# Swapping side chains on a minibinder for antibiotic biosynthesis monooxygenase

The target is antibiotic biosynthesis monooxygenase.

Target sequence: MATVINRLTVTGDAEEFERILGKITEYMSAQPGFLGHTLYRSRRNPKVYVEIAHWASAEQHRAAMQGDGFRSQVKLLGAHAVPEPDVFVEVESSGRHADGDSGKAESQGGPVAEPVTR

Starting binder sequence: GRRFPRLRLIVQNPDGTERTQEFRNTPLTSIEELREPKTLDEAKDVVIDIVFGDDPVPPPARKVALSPPEVIGSFKVDDRTYFLVVQIFEEN

Folding the sequences together gives this model.
């Protein structure tokens, strides 16, 4: 499994950036090996986005990038954003966050890890 | 030793600061292709191959620059300029 993390900084029109990125996602979601993706926008700097996509293999991701559906849209994207992609392999994963509403302040950074007033 | 090209993307911000991203072992195998894209569209394809390439970066190796850096392509996005730069090295 390969994880693609792409930090994108918007330099042009954000609406056009999101439209073009949506076209890329539409194309990629139809390619062999695509498992899914999530797009995030930074709360501190709303011009910064991070896309995280999962692929069954780096080879399948590499093959998908050869298609015109990817390449033509990335050429258009360049007028509006600077992409900084990289491909990662998983080093470690933990279980999903268990429900922290049992009031355990001992959990490290979980949803209820913060000290409770009173 | 052996001679090899190294490819870099230099991003020039409007405030004069620069950021460099080095790319290597891209599908681009010919210096002549990199130095003479016939259209902007072809140059963008070269940049895409470099930016989105996922070949492993080789371990740092001793190398000596054999040529000055040479800009072989550029494009603008808003007020930023992107330069594709090649430099020839020799493995030490």
């Amino acid at each position: 499994m390969a994880t693609v993390i792409n930090r994108l900084t918007v330099t042009g029109d954000a609406e056009e950036f999101e439209r073009i990125l949506g076209k890329i996602t539409e194309y990629m979601s139809a390619q062999p090996g695509f498992l899914g993706h999530t797009l995030y926008r930074s709360r501190r700097n709303p011009k910064v986005y991070v896309e995280i996509a999962h692929w069954a293999s780096a080879e399948q991701h590499r093959a998908a990038m050869q298609g015109d559906g990817f390449r033509s849209q990335v050429k258009l994207l360049g007028a509006h954003a600077v992409p900084e992609p990289d491909v990662f392999v998983e080093v470690e994963s933990s279980g999903r966050h268990a429900d922290g509403d049992s009031g355990k302040a001992e959990s490290q950074g979980g949803p209820v890890a913060e000290p409770v007033t009173r | 030793g052996r001679r090899f090209p190294r490819l870099r993307l230099i991003v020039q911000n409007p405030d004069g600061t620069e950021r460099t991203q080095e790319f290597r072992n891209t599908p681009l195998t010919s210096i002549e292709e990199l130095r003479e894209p016939k259209t902007l569209d072809e140059a963008k394809d070269v940049v895409i191959d470099i930016v989105f390439g996922d070949d492993p970066v080789p371990p740092p190796a001793r190398k000596v620059a054999l040529s000055p850096p040479e800009v072989i392509g550029s494009f603008k996005v808003d007020d930023r300029t992107y330069f594709l730069v090649v430099q020839i090295f020799e493995e030490n």

Every structure and outcome here comes from a model's prediction, and none from an experiment.

## The binder's second helix

Binder Phe52 nestles among the target's Met65, Phe70, Val74, Pro83 and Pro85. Does p.Phe52Ile give the target a stronger partner than the starting design, our first template?

Prediction: No, a weaker one. The model cannot place this mutant with confidence. Isoleucine is hydrophobic too, but it is shorter and branched, and probably cannot cover the patch as a flat ring does.

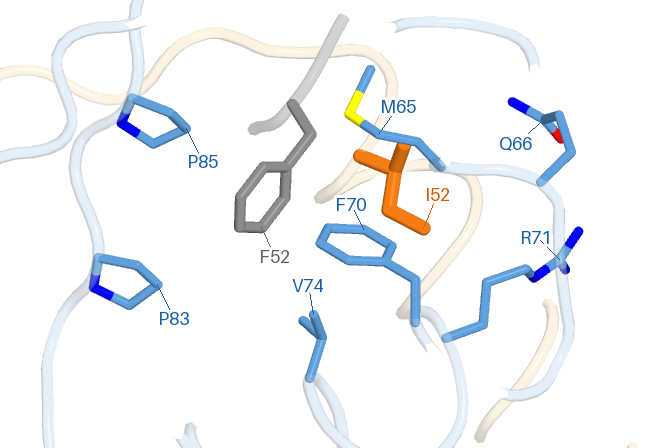
The p.Phe52Ile swap near target Met65, Phe70, Val74, Pro83 and Pro85, with the old side chain gray, the new one orange and target residues blue. In every panel, a dashed line is a polar contact in that particular model; some don't hold up in repeat predictions, and the text doesn't count them.

Nearby, binder Asp49 forms a salt bridge with target Arg71. Does the p.Asp49Met mutant lose predicted affinity?

Prediction: Yes, affinity is lost. No reliable pose emerges, plausibly because neutral methionine offers the arginine no countercharge. The starting design remains the template.

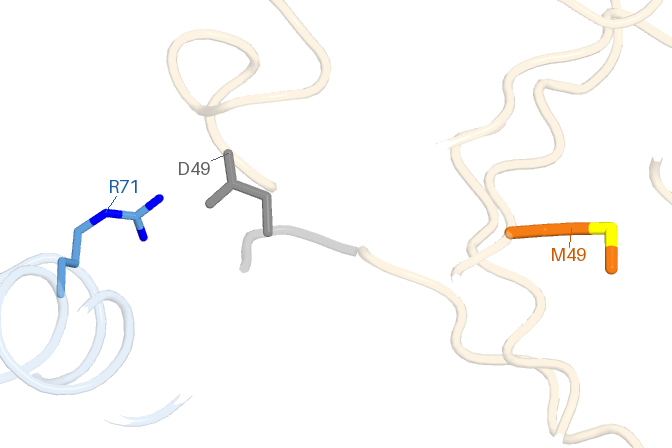
The p.Asp49Met swap beside target Arg71, overlaid on the earlier pose.

The next mutant revisits Phe52 on its hydrophobic patch and also changes binder Ala65, in the third strand, which has no consistent target contact. Does p.Phe52Tyr + p.Ala65Pro improve, impair or maintain modelled binding?

Prediction: Likely improves. Tyr52 keeps all of phenylalanine's partners, while Pro65 stays clear of the target. Elsewhere, binder Asp78 now rests against target Gly78, and binder Arg80 against target Val82. Keeping an aromatic ring seems to suit the patch, but neither swap can be credited alone. Both enter the template.

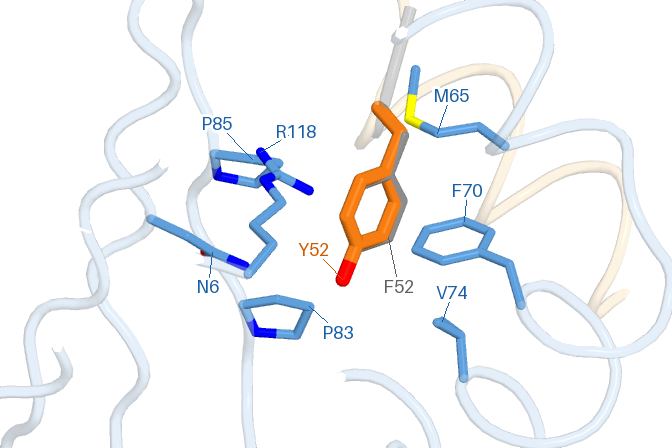
The p.Phe52Tyr swap among target Met65, Phe70, Val74, Pro83 and Pro85.

## Loop and strand contacts

Binder Asp78 sits in a loop, against the target's helical Gly78 and Ala79. Does p.Asp78Ile improve or worsen predicted binding?

Prediction: Worsens it considerably. The mutant has no dependable docked position. Aspartate often helps shape tight turns, so a bulky, branched replacement may distort the loop or crowd these small target residues.

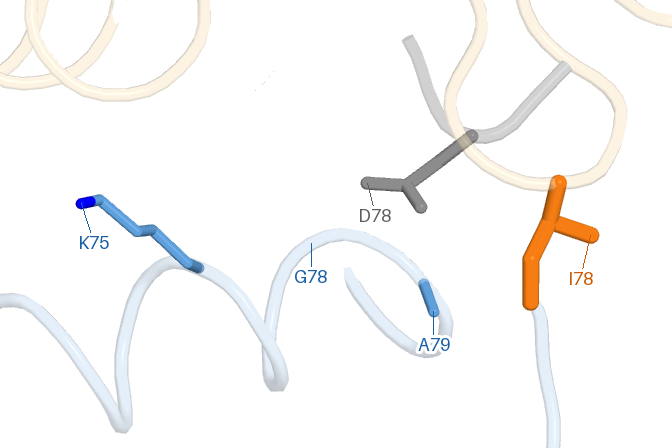
The p.Asp78Ile swap near target Lys75, Gly78 and Ala79.

In the binder's second strand, Arg19 lies against target Glu84 and forms a salt bridge with it. Does p.Arg19Gln improve the computed affinity?

Prediction: No, affinity drops. The model is unsure where the binder sits. Glutamine can still make hydrogen bonds, but it lacks the reach and positive charge that presumably suit this spot.

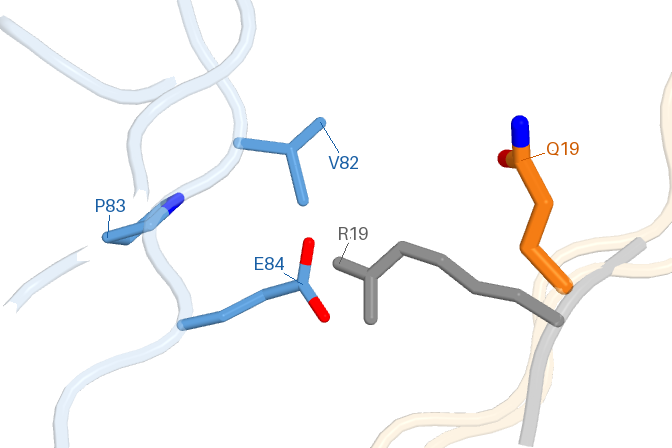
The p.Arg19Gln swap near target Val82, Pro83 and Glu84, overlaid on the earlier pose.

Binder Arg80, in the fifth strand, hydrogen-bonds to target Thr11 and the backbone of target Gly78, and leans on target Val82. Is p.Arg80Leu expected to make a stronger partner than the template?

Prediction: No, a weaker one. Leu80 keeps no lasting contact with the target, and binder Asp78 loses touch with target Gly78. Arginine apparently does two jobs here, packing with its long stem and donating hydrogen bonds with its tip, and the shorter, nonpolar leucine manages neither.

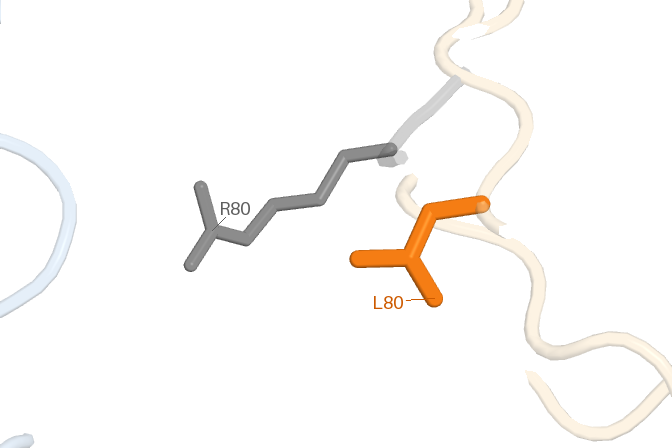
The p.Arg80Leu swap, with the old binder overlaid on the new pose and no target residue close enough to draw.

## In and around the hydrophobic patch

Binder Val51 rests on target Pro83 and Pro85, which binder Tyr52 also touches along with target Met65, Phe70 and Val74. Does the p.Val51Tyr + p.Tyr52Gln mutant lose modelled affinity?

Prediction: Yes, a great deal is lost. The model finds no convincing complex. Moving the ring one position along may crowd the prolines while leaving a polar glutamine on the hydrophobic patch, though the two effects cannot be separated.

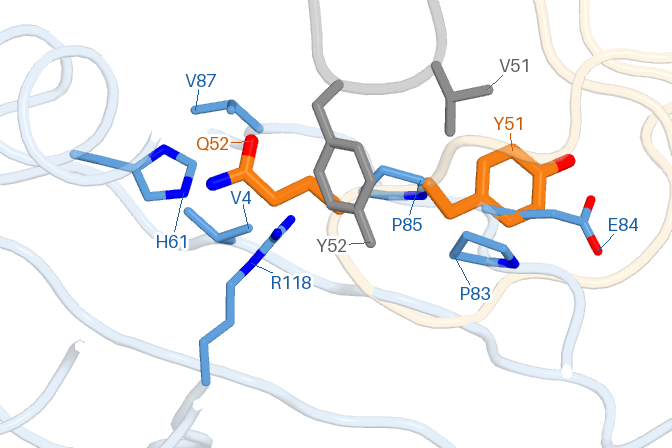
The p.Val51Tyr + p.Tyr52Gln swaps near target Pro83, Glu84 and Pro85, overlaid on the earlier pose.

Binder Val46 belongs to the same helix but makes no regular contact with the target. Should we expect p.Val46Leu to improve, impair or maintain binding?

Prediction: Likely improves. Leu46 does not engage the target either, so contacts do not explain the gain. Leucine generally favors helices more than valine does, and it may steady the helix that carries so many interface residues. The swap joins the template.

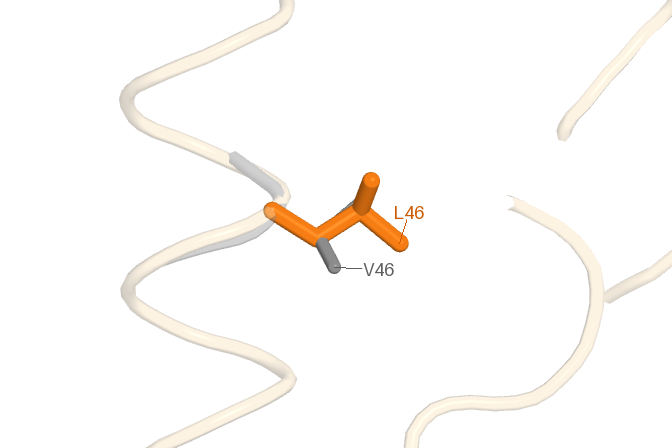
The p.Val46Leu swap, with no target residue close enough to draw.

## Charges on the second strand and second helix

In this updated template, binder Arg19 still lies against target Glu84 in a salt bridge. With Leu46 present, does p.Arg19Gln improve or worsen predicted binding?

Prediction: Worsens it, by a wide margin. Again there is no trustworthy pose. The same direction in both backgrounds supports the idea that a long, positive side chain suits this position.

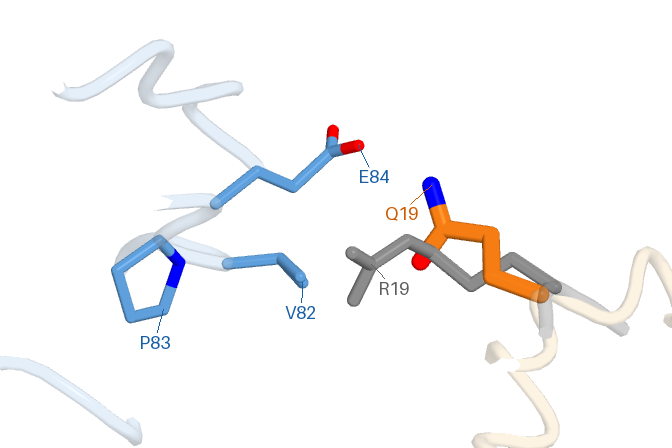
The p.Arg19Gln swap near target Val82, Pro83 and Glu84.

Binder Asp45, on the second helix, forms salt bridges with target Arg71 and Lys75, plus a backbone hydrogen bond to that arginine. Does p.Asp45Gln improve the computed affinity?

Prediction: No, affinity drops sharply. The binder can no longer be positioned reliably. A neutral amide probably cannot stand in for a carboxylate that serves two positive neighbors at once.

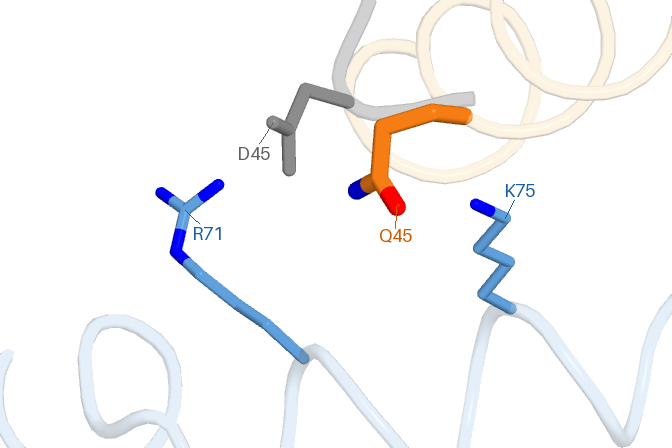
The p.Asp45Gln swap beside target Arg71 and Lys75.

Binder Glu22, in the second strand, has no persistent partner on the target. Does p.Glu22Arg give the target a stronger predicted partner than the template?

Prediction: Yes, a much stronger one. Arg22 has no persistent partner either, but the contacts around it shift. Binder Gln21 now packs against target Val82. Binder Arg19 gains a hydrogen bond to target Thr9 and approaches the like-charged target Arg7; it stops packing against target Glu84 but keeps that salt bridge. Binder Arg24 loses a salt bridge to target Asp86, and binder Asp45 loses its backbone hydrogen bond to target Arg71.

One possibility is that reversing the charge lets this strand settle better beside the target's acidic Glu84 and Asp86, though the mixed contact changes do not establish a cause. Arg22 is carried into the template.

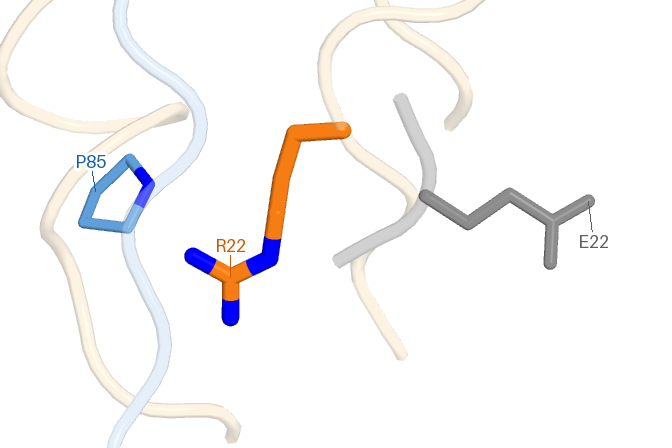
The p.Glu22Arg swap near target Pro85.

Binder Asp49 pairs with target Arg71, while binder Arg80 hydrogen-bonds to target Thr11 and the Gly78 backbone and packs against target Val82. Does the p.Asp49Gln + p.Arg80Asn mutant lose modelled affinity?

Prediction: Yes, and the loss is large. No credible pose remains. Both positions have already fared worse with nonpolar replacements, and this result suggests that polarity alone is not enough: charge, reach or both may matter. We cannot tell which swap costs more.

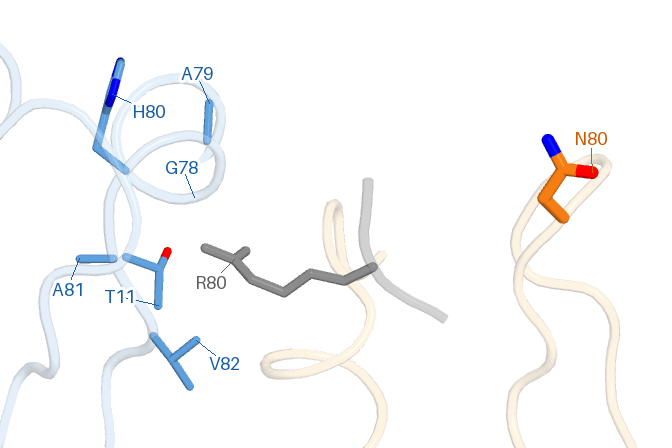
The p.Arg80Asn swap near target Thr11, Gly78 and Val82, overlaid on the earlier pose.

## The first strand and the helices

Binder Val11, in the first strand, only grazes target Val82. Does p.Val11Arg improve, impair or maintain predicted binding?

Prediction: Likely maintains. Arg11 packs against target Val82, but binder Arg19 loses its hydrogen bond to target Thr9, its salt bridge to target Glu84 and its closeness to target Arg7. The gains and losses may cancel, and the result hints that the Glu84 bridge is not indispensable in every setting. The template keeps Val11.

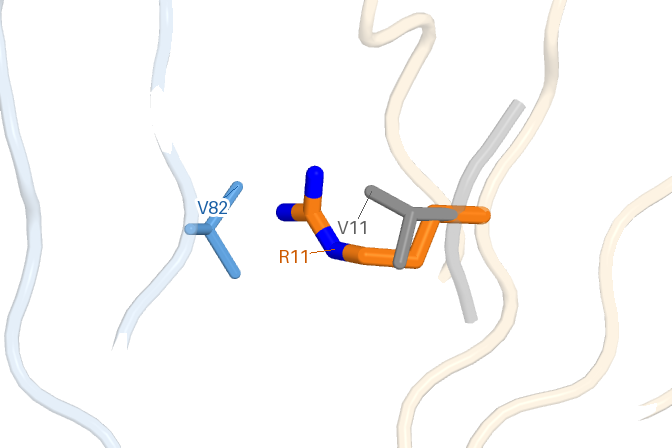
The p.Val11Arg swap beside target Val82.

Binder Glu33, in the first helix, has no stable target contact, whereas binder Lys44, in the second, lies along target Lys75. Is p.Glu33Pro + p.Lys44Leu expected to improve or worsen binding?

Prediction: Worsens it markedly. The model cannot settle on a complex. Proline may disturb the first helix, or leucine may be a poor substitute for lysine's flexible stem at a charged surface. Either swap, or both, could be responsible.

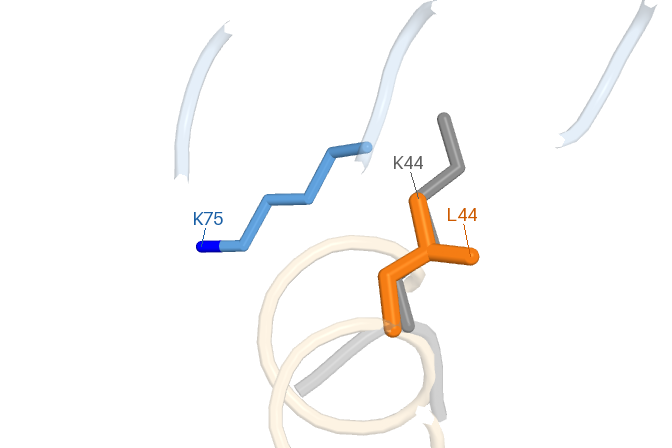
The p.Lys44Leu swap beside target Lys75.

Back in the first strand, binder Asn13 just brushes target Thr11. Does p.Asn13Leu improve the computed affinity?

Prediction: No, affinity falls steeply. The pose becomes uncertain, and so light a contact does not explain so large a loss. Asparagine may support the binder's own turn just beyond this strand, using hydrogen bonds that a leucine side chain cannot make.

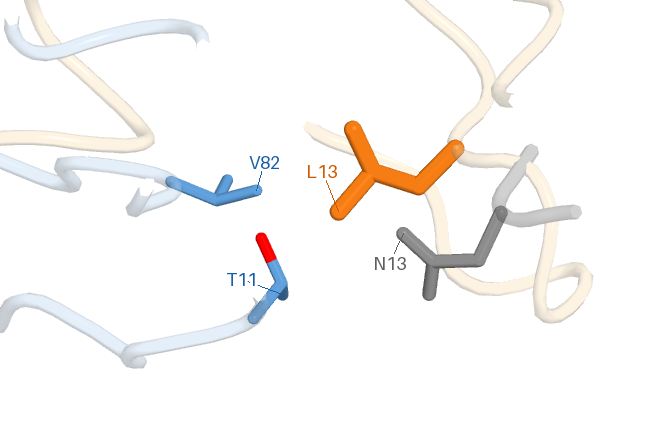
The p.Asn13Leu swap near target Thr11 and Val82, overlaid on the earlier pose.

## The loop after the second helix

Binder Asp54 forms a salt bridge with target Arg62. Does p.Asp54Gln make a stronger modelled partner than the template?

Prediction: No, a weaker one. Gln54 hydrogen-bonds to target Arg62 and packs against target Val87. Binder Arg22 gains a salt bridge to target Asp86 and a hydrogen bond to the target's Pro85 backbone, and binder Asp78 regains target Gly78, while binder Arg19 loses its hydrogen bond to target Thr9. The new contacts apparently fail to make up for what is lost, which may include the fit of a short, charged side chain at Arg62.

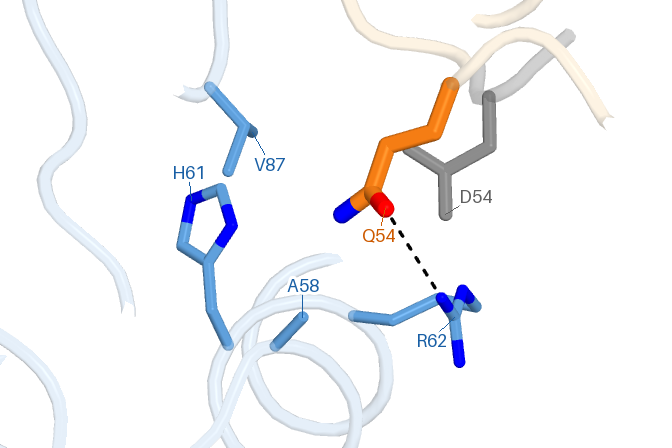
The p.Asp54Gln swap near target Arg62 and Val87.

Binder Thr20, in the second strand, makes only glancing contact with target Glu84, and binder Asp54 has its salt bridge to target Arg62. Does the p.Thr20Ser + p.Asp54Glu mutant lose predicted affinity?

Prediction: Yes, it loses a lot. Although both swaps look conservative, the model offers no secure pose. Glutamate keeps the charge but, like glutamine, may be too long here, while serine may support the strand less well than threonine. The pair does not separate these explanations.

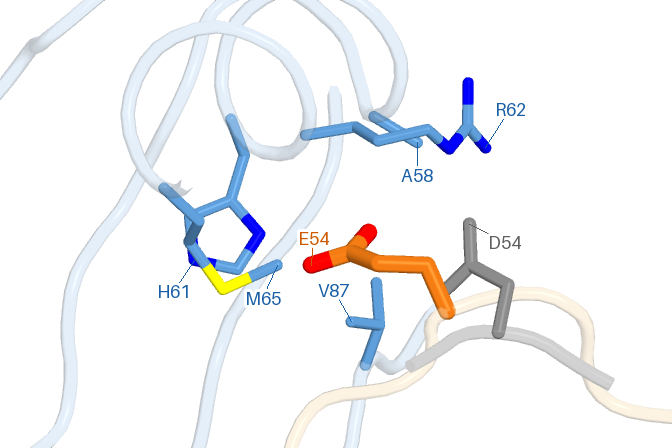
The p.Asp54Glu swap near target Arg62 and Val87.

## What this target wants from a binder

The best design carries p.Glu22Arg + p.Val46Leu + p.Phe52Tyr + p.Ala65Pro. It has a confidently modelled interface and is predicted to bind far better than the starting design.

Final binder sequence: GRRFPRLRLIVQNPDGTERTQRFRNTPLTSIEELREPKTLDEAKDLVIDIVYGDDPVPPPARKVPLSPPEVIGSFKVDDRTYFLVVQIFEEN

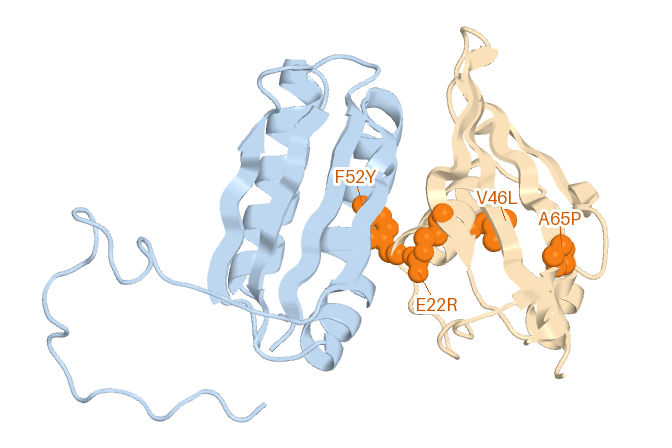
The final complex, with the target pale blue, the binder pale orange and the side chains that differ from the start as orange spheres.

The predictions favor an aromatic ring at binder position 52, covering the target's Met65, Phe70, Val74, Pro83 and Pro85. Beside it, binder Val51 rests on the prolines, and binder Ile48, never swapped here, packs against target Arg71, Val74 and Lys75. Around this center they favor acids facing the target's positive residues: binder Asp45 for Arg71 and Lys75, Asp49 for Arg71, and Asp54 for Arg62. Binder Asp41, also untested, adds a bridge to target Lys75.

On the strands, the predictions favor long arginines: binder Arg19 toward target Thr9 and Glu84, and binder Arg80 toward target Thr11, Gly78 and Val82. They also favor binder Arg22 and Leu46, although neither holds a direct contact in the best design.

The changes to avoid, by these predictions, are removing the ring at binder position 52, neutralizing the acids at 45, 49 or 54, shortening the arginines at 19 or 80, and putting leucine at 13 or isoleucine at 78.